# Nanobody mutations against a Planctomycetia DUF4279 domain-containing protein

Target, the DUF4279 protein or one domain of it: MESSYANTDFDLRSSKPFDVLNAELSDACCILHYAESKDGTWSASYEADRLNDSATNDILAFIGVLDRLTEVAKQQLIECTTRDFNVGVNCWDTWGYNIGLSASTVSAVANVGCSISFTLYPMREPDGTPKIDEDGG

Starting nanobody, numbered sequentially along the chain: QVQLVQSGGGLVQAGGSLRLSCAASVRIPRTITMGWYRQAPGKQRELVADITYDGSTNYADSGKGRFTISRDNAKNTVYLQMNRLKPEDTAVYYCHAIRIIHFKIEAWGQGTQVTVSS

Here is the predicted structure of the unmutated complex.
Amino acid sequence: MESSYANTDFDLRSSKPFDVLNAELSDACCILHYAESKDGTWSASYEADRLNDSATNDILAFIGVLDRLTEVAKQQLIECTTRDFNVGVNCWDTWGYNIGLSASTVSAVANVGCSISFTLYPMREPDGTPKIDEDGG
Amino acid sequence: QVQLVQSGGGLVQAGGSLRLSCAASVRIPRTITMGWYRQAPGKQRELVADITYDGSTNYADSGKGRFTISRDNAKNTVYLQMNRLKPEDTAVYYCHAIRIIHFKIEAWGQGTQVTVSS
């Protein structure tokens, strides 16, 4: 199996609820969750409405949504303690997997006050068996 | 956050047809696989069919050739068309949504009874 780009989620955390921001993001994107944790922090995650074939395209789609937020939603976004594009990779048997972001993409992320992180999903158990059927069942 | 609300089901004579529907409370992410499971009295819950966002389907042998899963992404709804129903298809049918990477999601519908009389 070849390693591959999985998706990019947009992850938020805040010390207070961000209902207006969540409503606008849910309208423009696919909401994964928006909830208060036991410690009183609020978190949410979103997937782009049009899943693209690259991290760059998904990130740029999210940035387009962020640029169109109302002023109230933008204020709630600024108040978040985490504003992160989480790039997912399915890690299979590839020697290496190159995932690059252009300088303009990195600059666009910085300009909206967001970070980039990576989640690497080992797709094999320690005994070498696949965690999911590679044919997708 | 994802909630699944099922409709359809009921009593039908053997040889008849039913269409089950399952609507999601939010737009279904492309990374979610939707499906149907069933559980007859005294038996384990078993897969009936599942479908990916791009339309790839998987069917359990018990319903293959008689059952068709489909999804309407614009309506956030998945369907199970069941034809030529047999008494052994009698079970509670559950809609299922699963996302296994990144932020994992698993949600089940409330269940709907399908009863096939002879």

All structures and effects on binding described here came from computational prediction, and none was measured in a laboratory.

## Design 1: F103Y

F103Y was annotated as affinity-enhancing in the prediction and became the template. In the binder's CDR3, Phe103 had rested against target His33 and Ser45, whereas tyrosine lay against Leu32 and His33. The ring may have sat better on this partly hydrophobic strand, although contacts also changed elsewhere, including a new salt bridge from binder Arg30 to target Asp58.

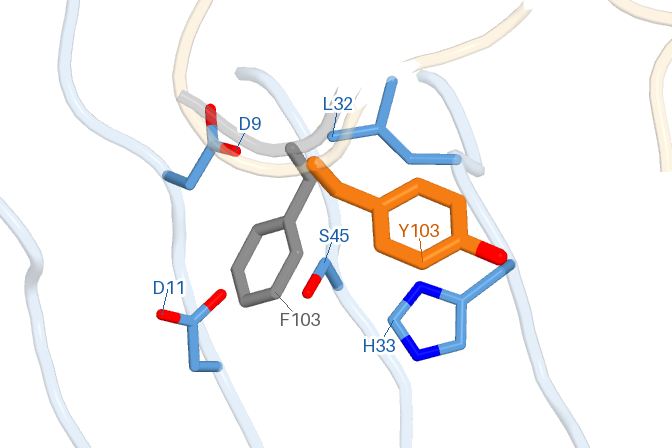
F103Y, with the old side chain in gray, the new one in orange, and target residues including Leu32, His33 and Ser45 in blue. Here and below, any dashes link polar atoms that lie close in one sampled model; the description keeps to bonds found in a majority of the models.

## Design 2: R99N and H102D

For the CDR3 mutations R99N and H102D, the predicted binding call was greatly weakened, and the template stayed. Binder Arg99 had formed salt bridges with target Asp9 and Glu47, while His102 had hydrogen-bonded to target Asn86 and Tyr121. The mutant could not be placed reliably. Removing a positive charge and adding a negative one beside acidic residues was plausibly costly, but the effects could not be separated.

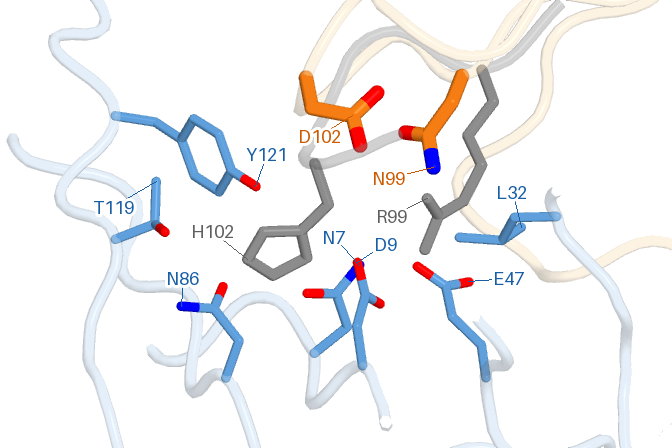
R99N and H102D with target Asp9, Glu47, Asn86 and Tyr121.

## Design 3: Y53W and I105R

The affinity of the Y53W and I105R variant was estimated to be lower than the template's, so both were dropped. In CDR2, Tyr53 had leaned on target Leu51, which tryptophan only grazed. In CDR3, Ile105 had met target Leu32, while arginine lay against His33 instead. Either loss of hydrophobic contact could have contributed.

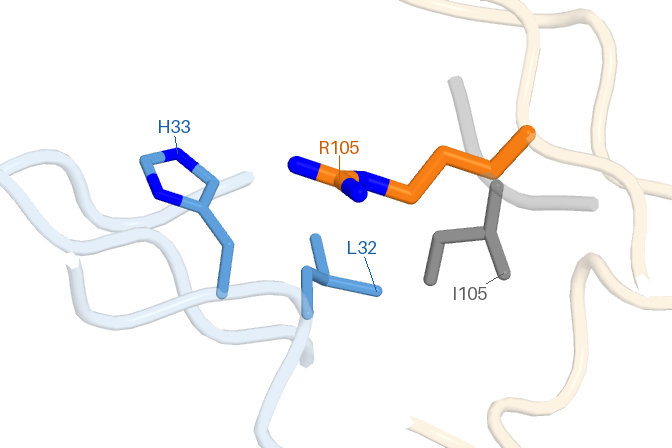
I105R with target Leu32 and His33.

## Design 4: R27N

The model estimated that R27N diminished binding, and it was not kept. Arg27, in CDR1, had formed a salt bridge with target Asp49 and hydrogen bonds to the backbone of target Ser26, Asp27 and Cys29. Asparagine kept the Cys29 bond and touched Cys30, but apparently lacked the reach and charge for the rest.

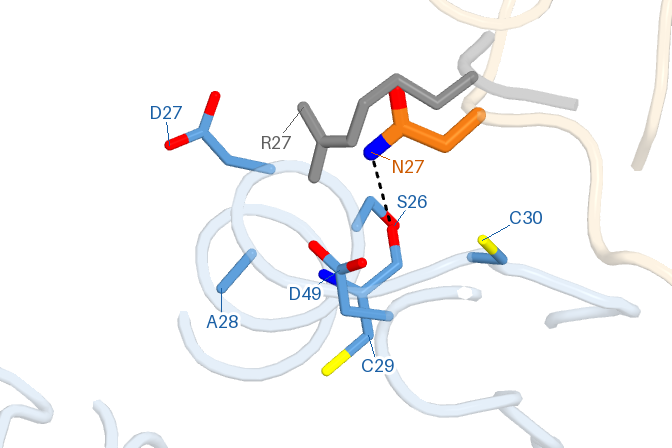
R27N with target Ser26, Asp27, Cys29, Cys30 and Asp49.

## Design 5: I101W

I101W was predicted to be affinity-neutral, leaving the template in place. Like the CDR3 isoleucine it replaced, tryptophan touched target Ala6 and Tyr121, and it added packing and a hydrogen bond with Asn90. Binder Gln1 and Arg30 meanwhile lost hydrogen bonds to the target backbone, perhaps offsetting that gain.

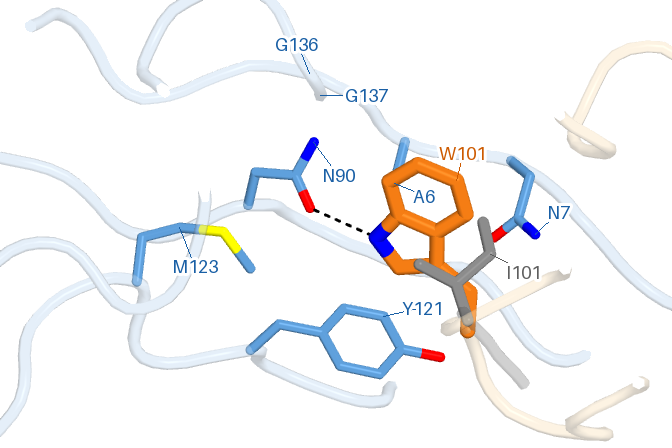
I101W with target Ala6, Asn90 and Tyr121.

## Design 6: P29V and H102S

With P29V and H102S, modelled binding weakened sharply, and neither was retained. Pro29, in CDR1, had nestled against target Cys30, Leu32 and Glu47, and binder His102 against target Asp9 and Asn86. No dependable binding arrangement emerged. Losing proline's rigidity might have loosened the loop, though neither mutation was tested alone.

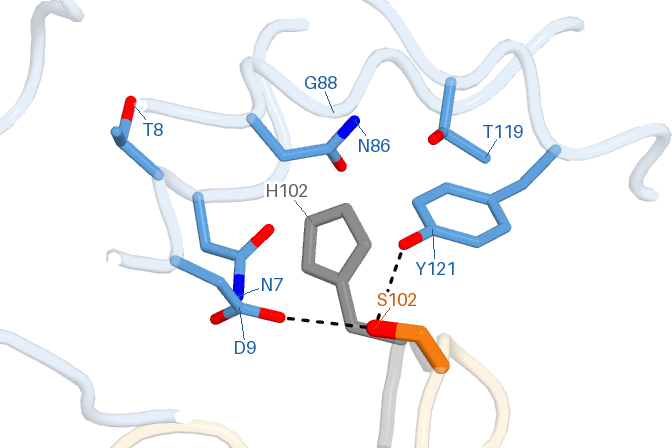
H102S with target Asp9, Asn86 and Tyr121.

## Design 7: R99S

The R99S variant's affinity was estimated to be far below the template's, and it was discarded. Its position on the target was uncertain. Short, neutral serine could not be expected to replace binder Arg99's salt bridges to target Asp9 and Glu47 or its contact with Leu32. Losing this arginine alone thus sufficed for a drop like that of design 2.

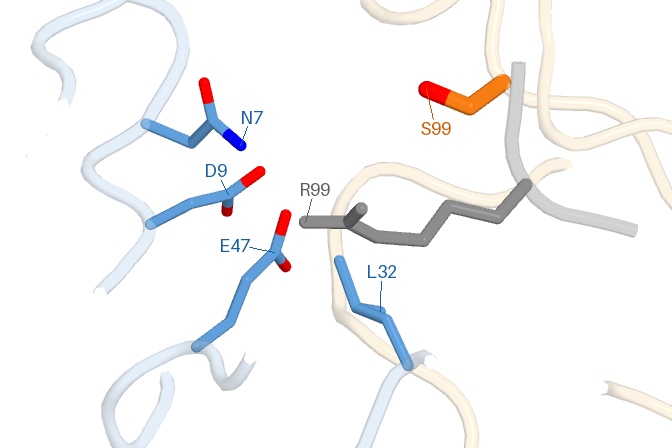
R99S with target Asp9, Leu32 and Glu47.

## Design 8: H102G and E106D

The model estimated that H102G with E106D reduced binding, so the template stood. Binder Gly102 lost histidine's contacts with target Asp9 and Asn86 and only brushed Tyr121. Position 106, also in CDR3, had no lasting target contact with either side chain. The binder shifted: its Lys104 paired with target Asp9 and Asp11, while its Pro29 left target Leu32. This design alone could not assign responsibility.

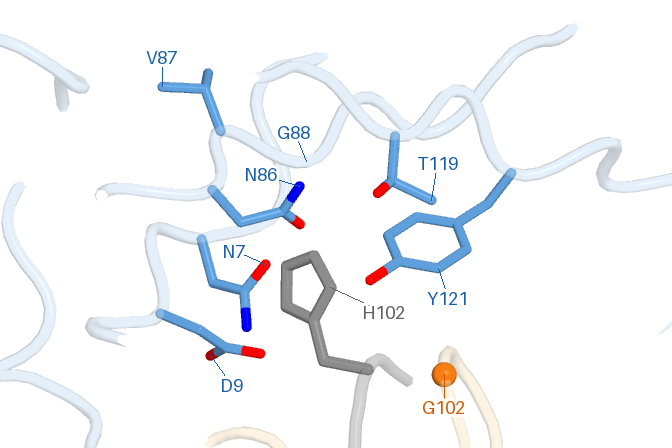
H102G with target Asp9, Asn86 and Tyr121.

## Design 9: I101Q

I101Q was annotated as affinity-neutral by the model and was not adopted. Glutamine touched target Asn7 in place of isoleucine's partners, Ala6 and Tyr121. Together with the tryptophan result, this suggested that binder position 101 tolerated varied size and polarity.

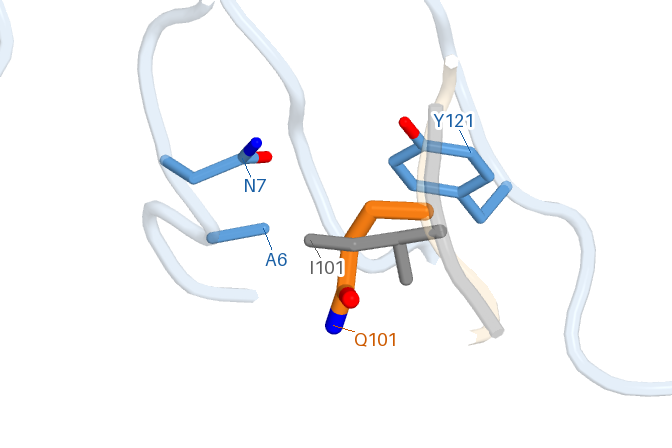
I101Q with target Ala6, Asn7 and Tyr121.

## Design 10: R99K

For R99K, the predicted call was much weaker binding than the template, which was kept. Lysine preserved the positive charge, yet no convincing complex was obtained. Bridging target Asp9 and Glu47 probably required arginine's longer reach and its broad guanidinium group, which donates hydrogen bonds in several directions.

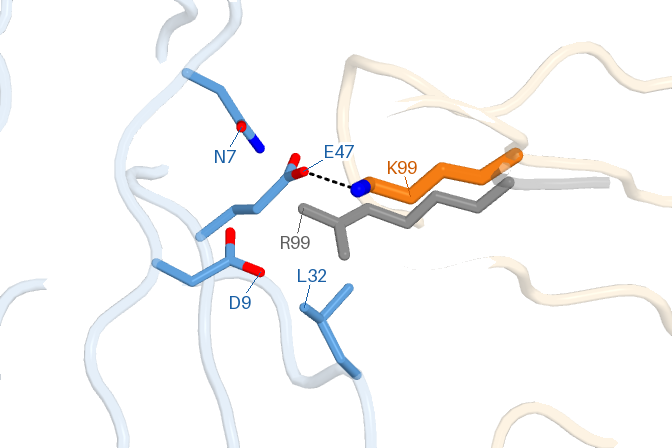
R99K with target Asp9, Leu32 and Glu47.

## Design 11: T31K

The T31K variant's estimated affinity was far lower than the template's, and it was set aside. Thr31, in CDR1, had touched target Asn7 and hydrogen-bonded to Glu47. Lysine might in principle pair with that glutamate, but the model found no reliable placement. A long cation may have fitted poorly where binder Arg99 already engaged the same acid.

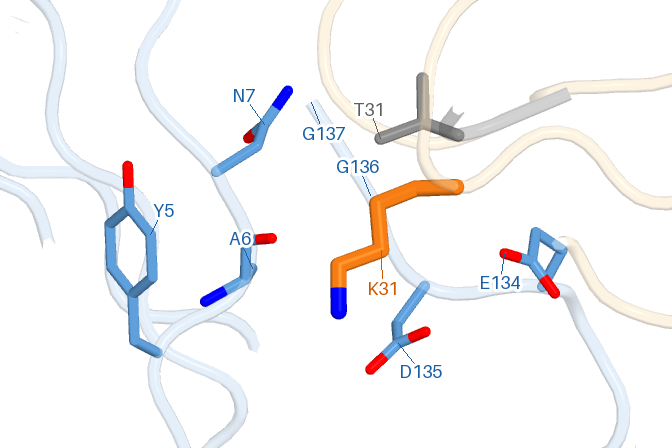
T31K with target Tyr5, Ala6, Asn7 and Glu134 to Gly137.

## Design 12: R99G

The model estimated that R99G severely diminished binding, and the template was unchanged. Glycine left no side chain to meet target Asp9, Glu47 or Leu32, and the complex was again poorly defined. As with serine and lysine, the likeliest cause was loss of arginine's particular fit.

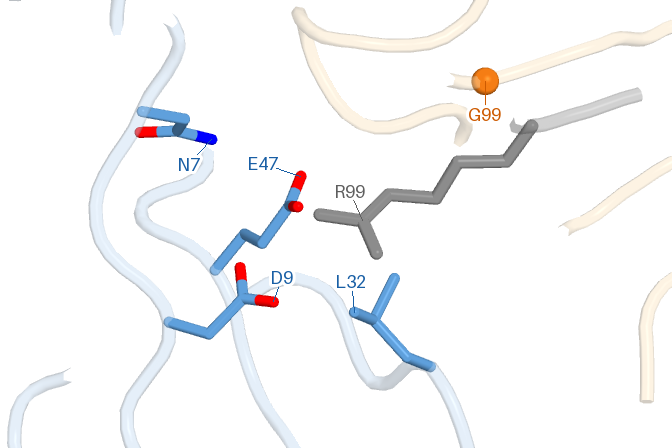
R99G with target Asp9, Leu32 and Glu47.

## Design 13: I100R and H102G

I100R with H102G was predicted to be affinity-enhancing, and the pair entered the template. In CDR3, Ile100 had skimmed target Asp135, and arginine similarly skimmed Glu134. Gly102 gave up histidine's side-chain contacts but kept the backbone hydrogen bond to target Tyr121, while binder Ile101 gained contact with target Asn7.

Attraction to the target's acidic tail or a more flexible loop could have helped, but neither mutation was isolated. The histidine was evidently dispensable in this setting.

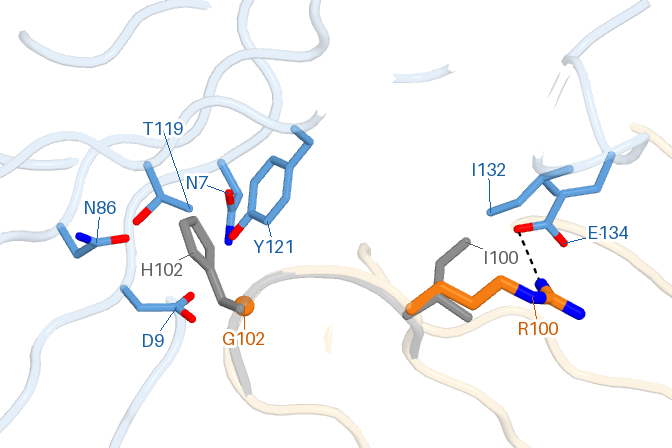
I100R and H102G with target Asp9, Asn86, Tyr121 and Glu134.

## Design 14: E106D

For E106D alone, the computed call was weakened binding, so it was not carried forward. Neither acid held a steady target contact. As in design 8, binder Lys104 gained salt bridges to target Asp9 and Asp11, and binder Arg30 lost its backbone hydrogen bond to target Glu47. Binder Arg99 also left target Leu32. The recurrence suggested that the shorter acid rearranged CDR3 and may have contributed to the earlier decline.

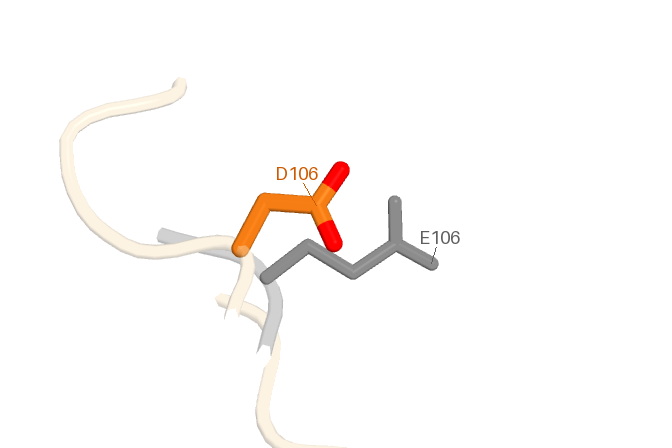
E106D, with no target residue near enough to be drawn.

## Design 15: I32L

The I32L variant's affinity was estimated to be higher than the template's, and it became the new template. Neither side chain at this CDR1 position stayed in contact with the target. Binder Arg27 gained packing against target Cys30 and lost its hydrogen bond to the Ser26 backbone. These contacts did not explain the improvement, which may have reflected a change in loop shape.

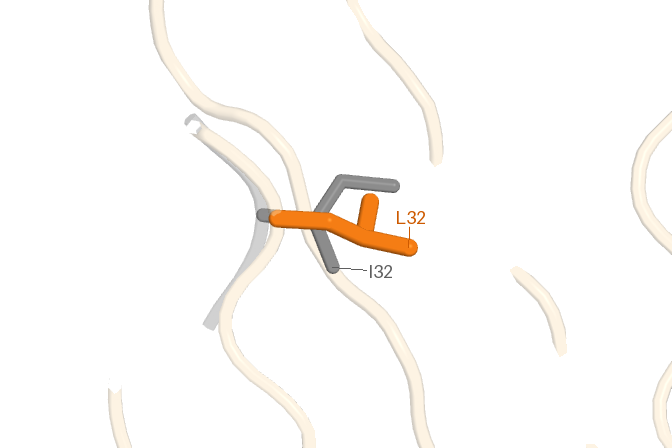
I32L, with no target residue near enough to be drawn.

## Design 16: Y103M

The model estimated that Y103M lowered affinity, and tyrosine was retained. Methionine still lay against target Leu32 and His33, but the backbone hydrogen bond that binder Tyr103 made to target Asp9 in this template disappeared. Since phenylalanine had also fared worse, tyrosine's ring and hydroxyl may together have positioned the loop better.

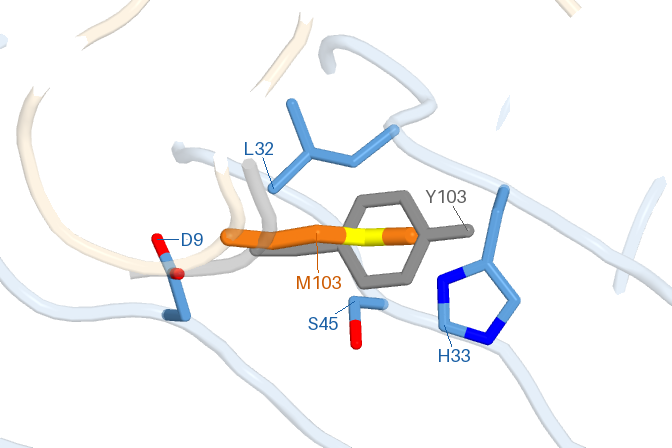
Y103M with target Asp9, Leu32, His33 and Ser45.

## What the predictions favored

Design 15 was the best overall, carrying I32L, I100R, H102G and F103Y. It had a confidently modelled interface and was predicted to bind far better than the starting nanobody.

Final sequence: QVQLVQSGGGLVQAGGSLRLSCAASVRIPRTLTMGWYRQAPGKQRELVADITYDGSTNYADSGKGRFTISRDNAKNTVYLQMNRLKPEDTAVYYCHAIRRIGYKIEAWGQGTQVTVSS

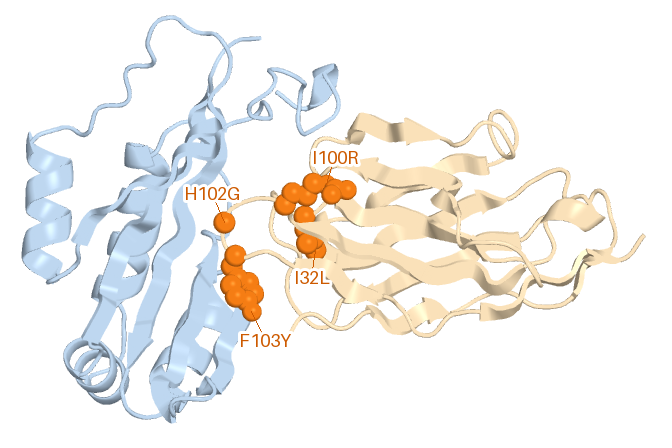
The final complex, with the target in pale blue, the binder in pale orange and side chains that differ from the start as orange spheres.

The predictions favored a binder that met the target's acids with precisely placed polar groups. Binder Arg99 bridged target Asp9 and Glu47, binder Thr31 hydrogen-bonded to Glu47, and binder Arg27 engaged target Asp49 and nearby backbone. Around target Leu32 and His33, they favored tyrosine at binder position 103. Binder Pro29 and Ile105 supplied nonpolar contact with that leucine, although each was changed only in a pair.

Leucine was preferred to isoleucine at binder position 32, and Arg100 with Gly102 was favored as a combination that preserved the backbone bond to target Tyr121. Position 101 accepted isoleucine, tryptophan or glutamine. The predictions argued against replacing Arg99, even with lysine, and against lysine at 31, asparagine at 27, methionine at 103 and aspartate at 106. Added contacts were no guarantee of stronger predicted binding when existing ones were lost.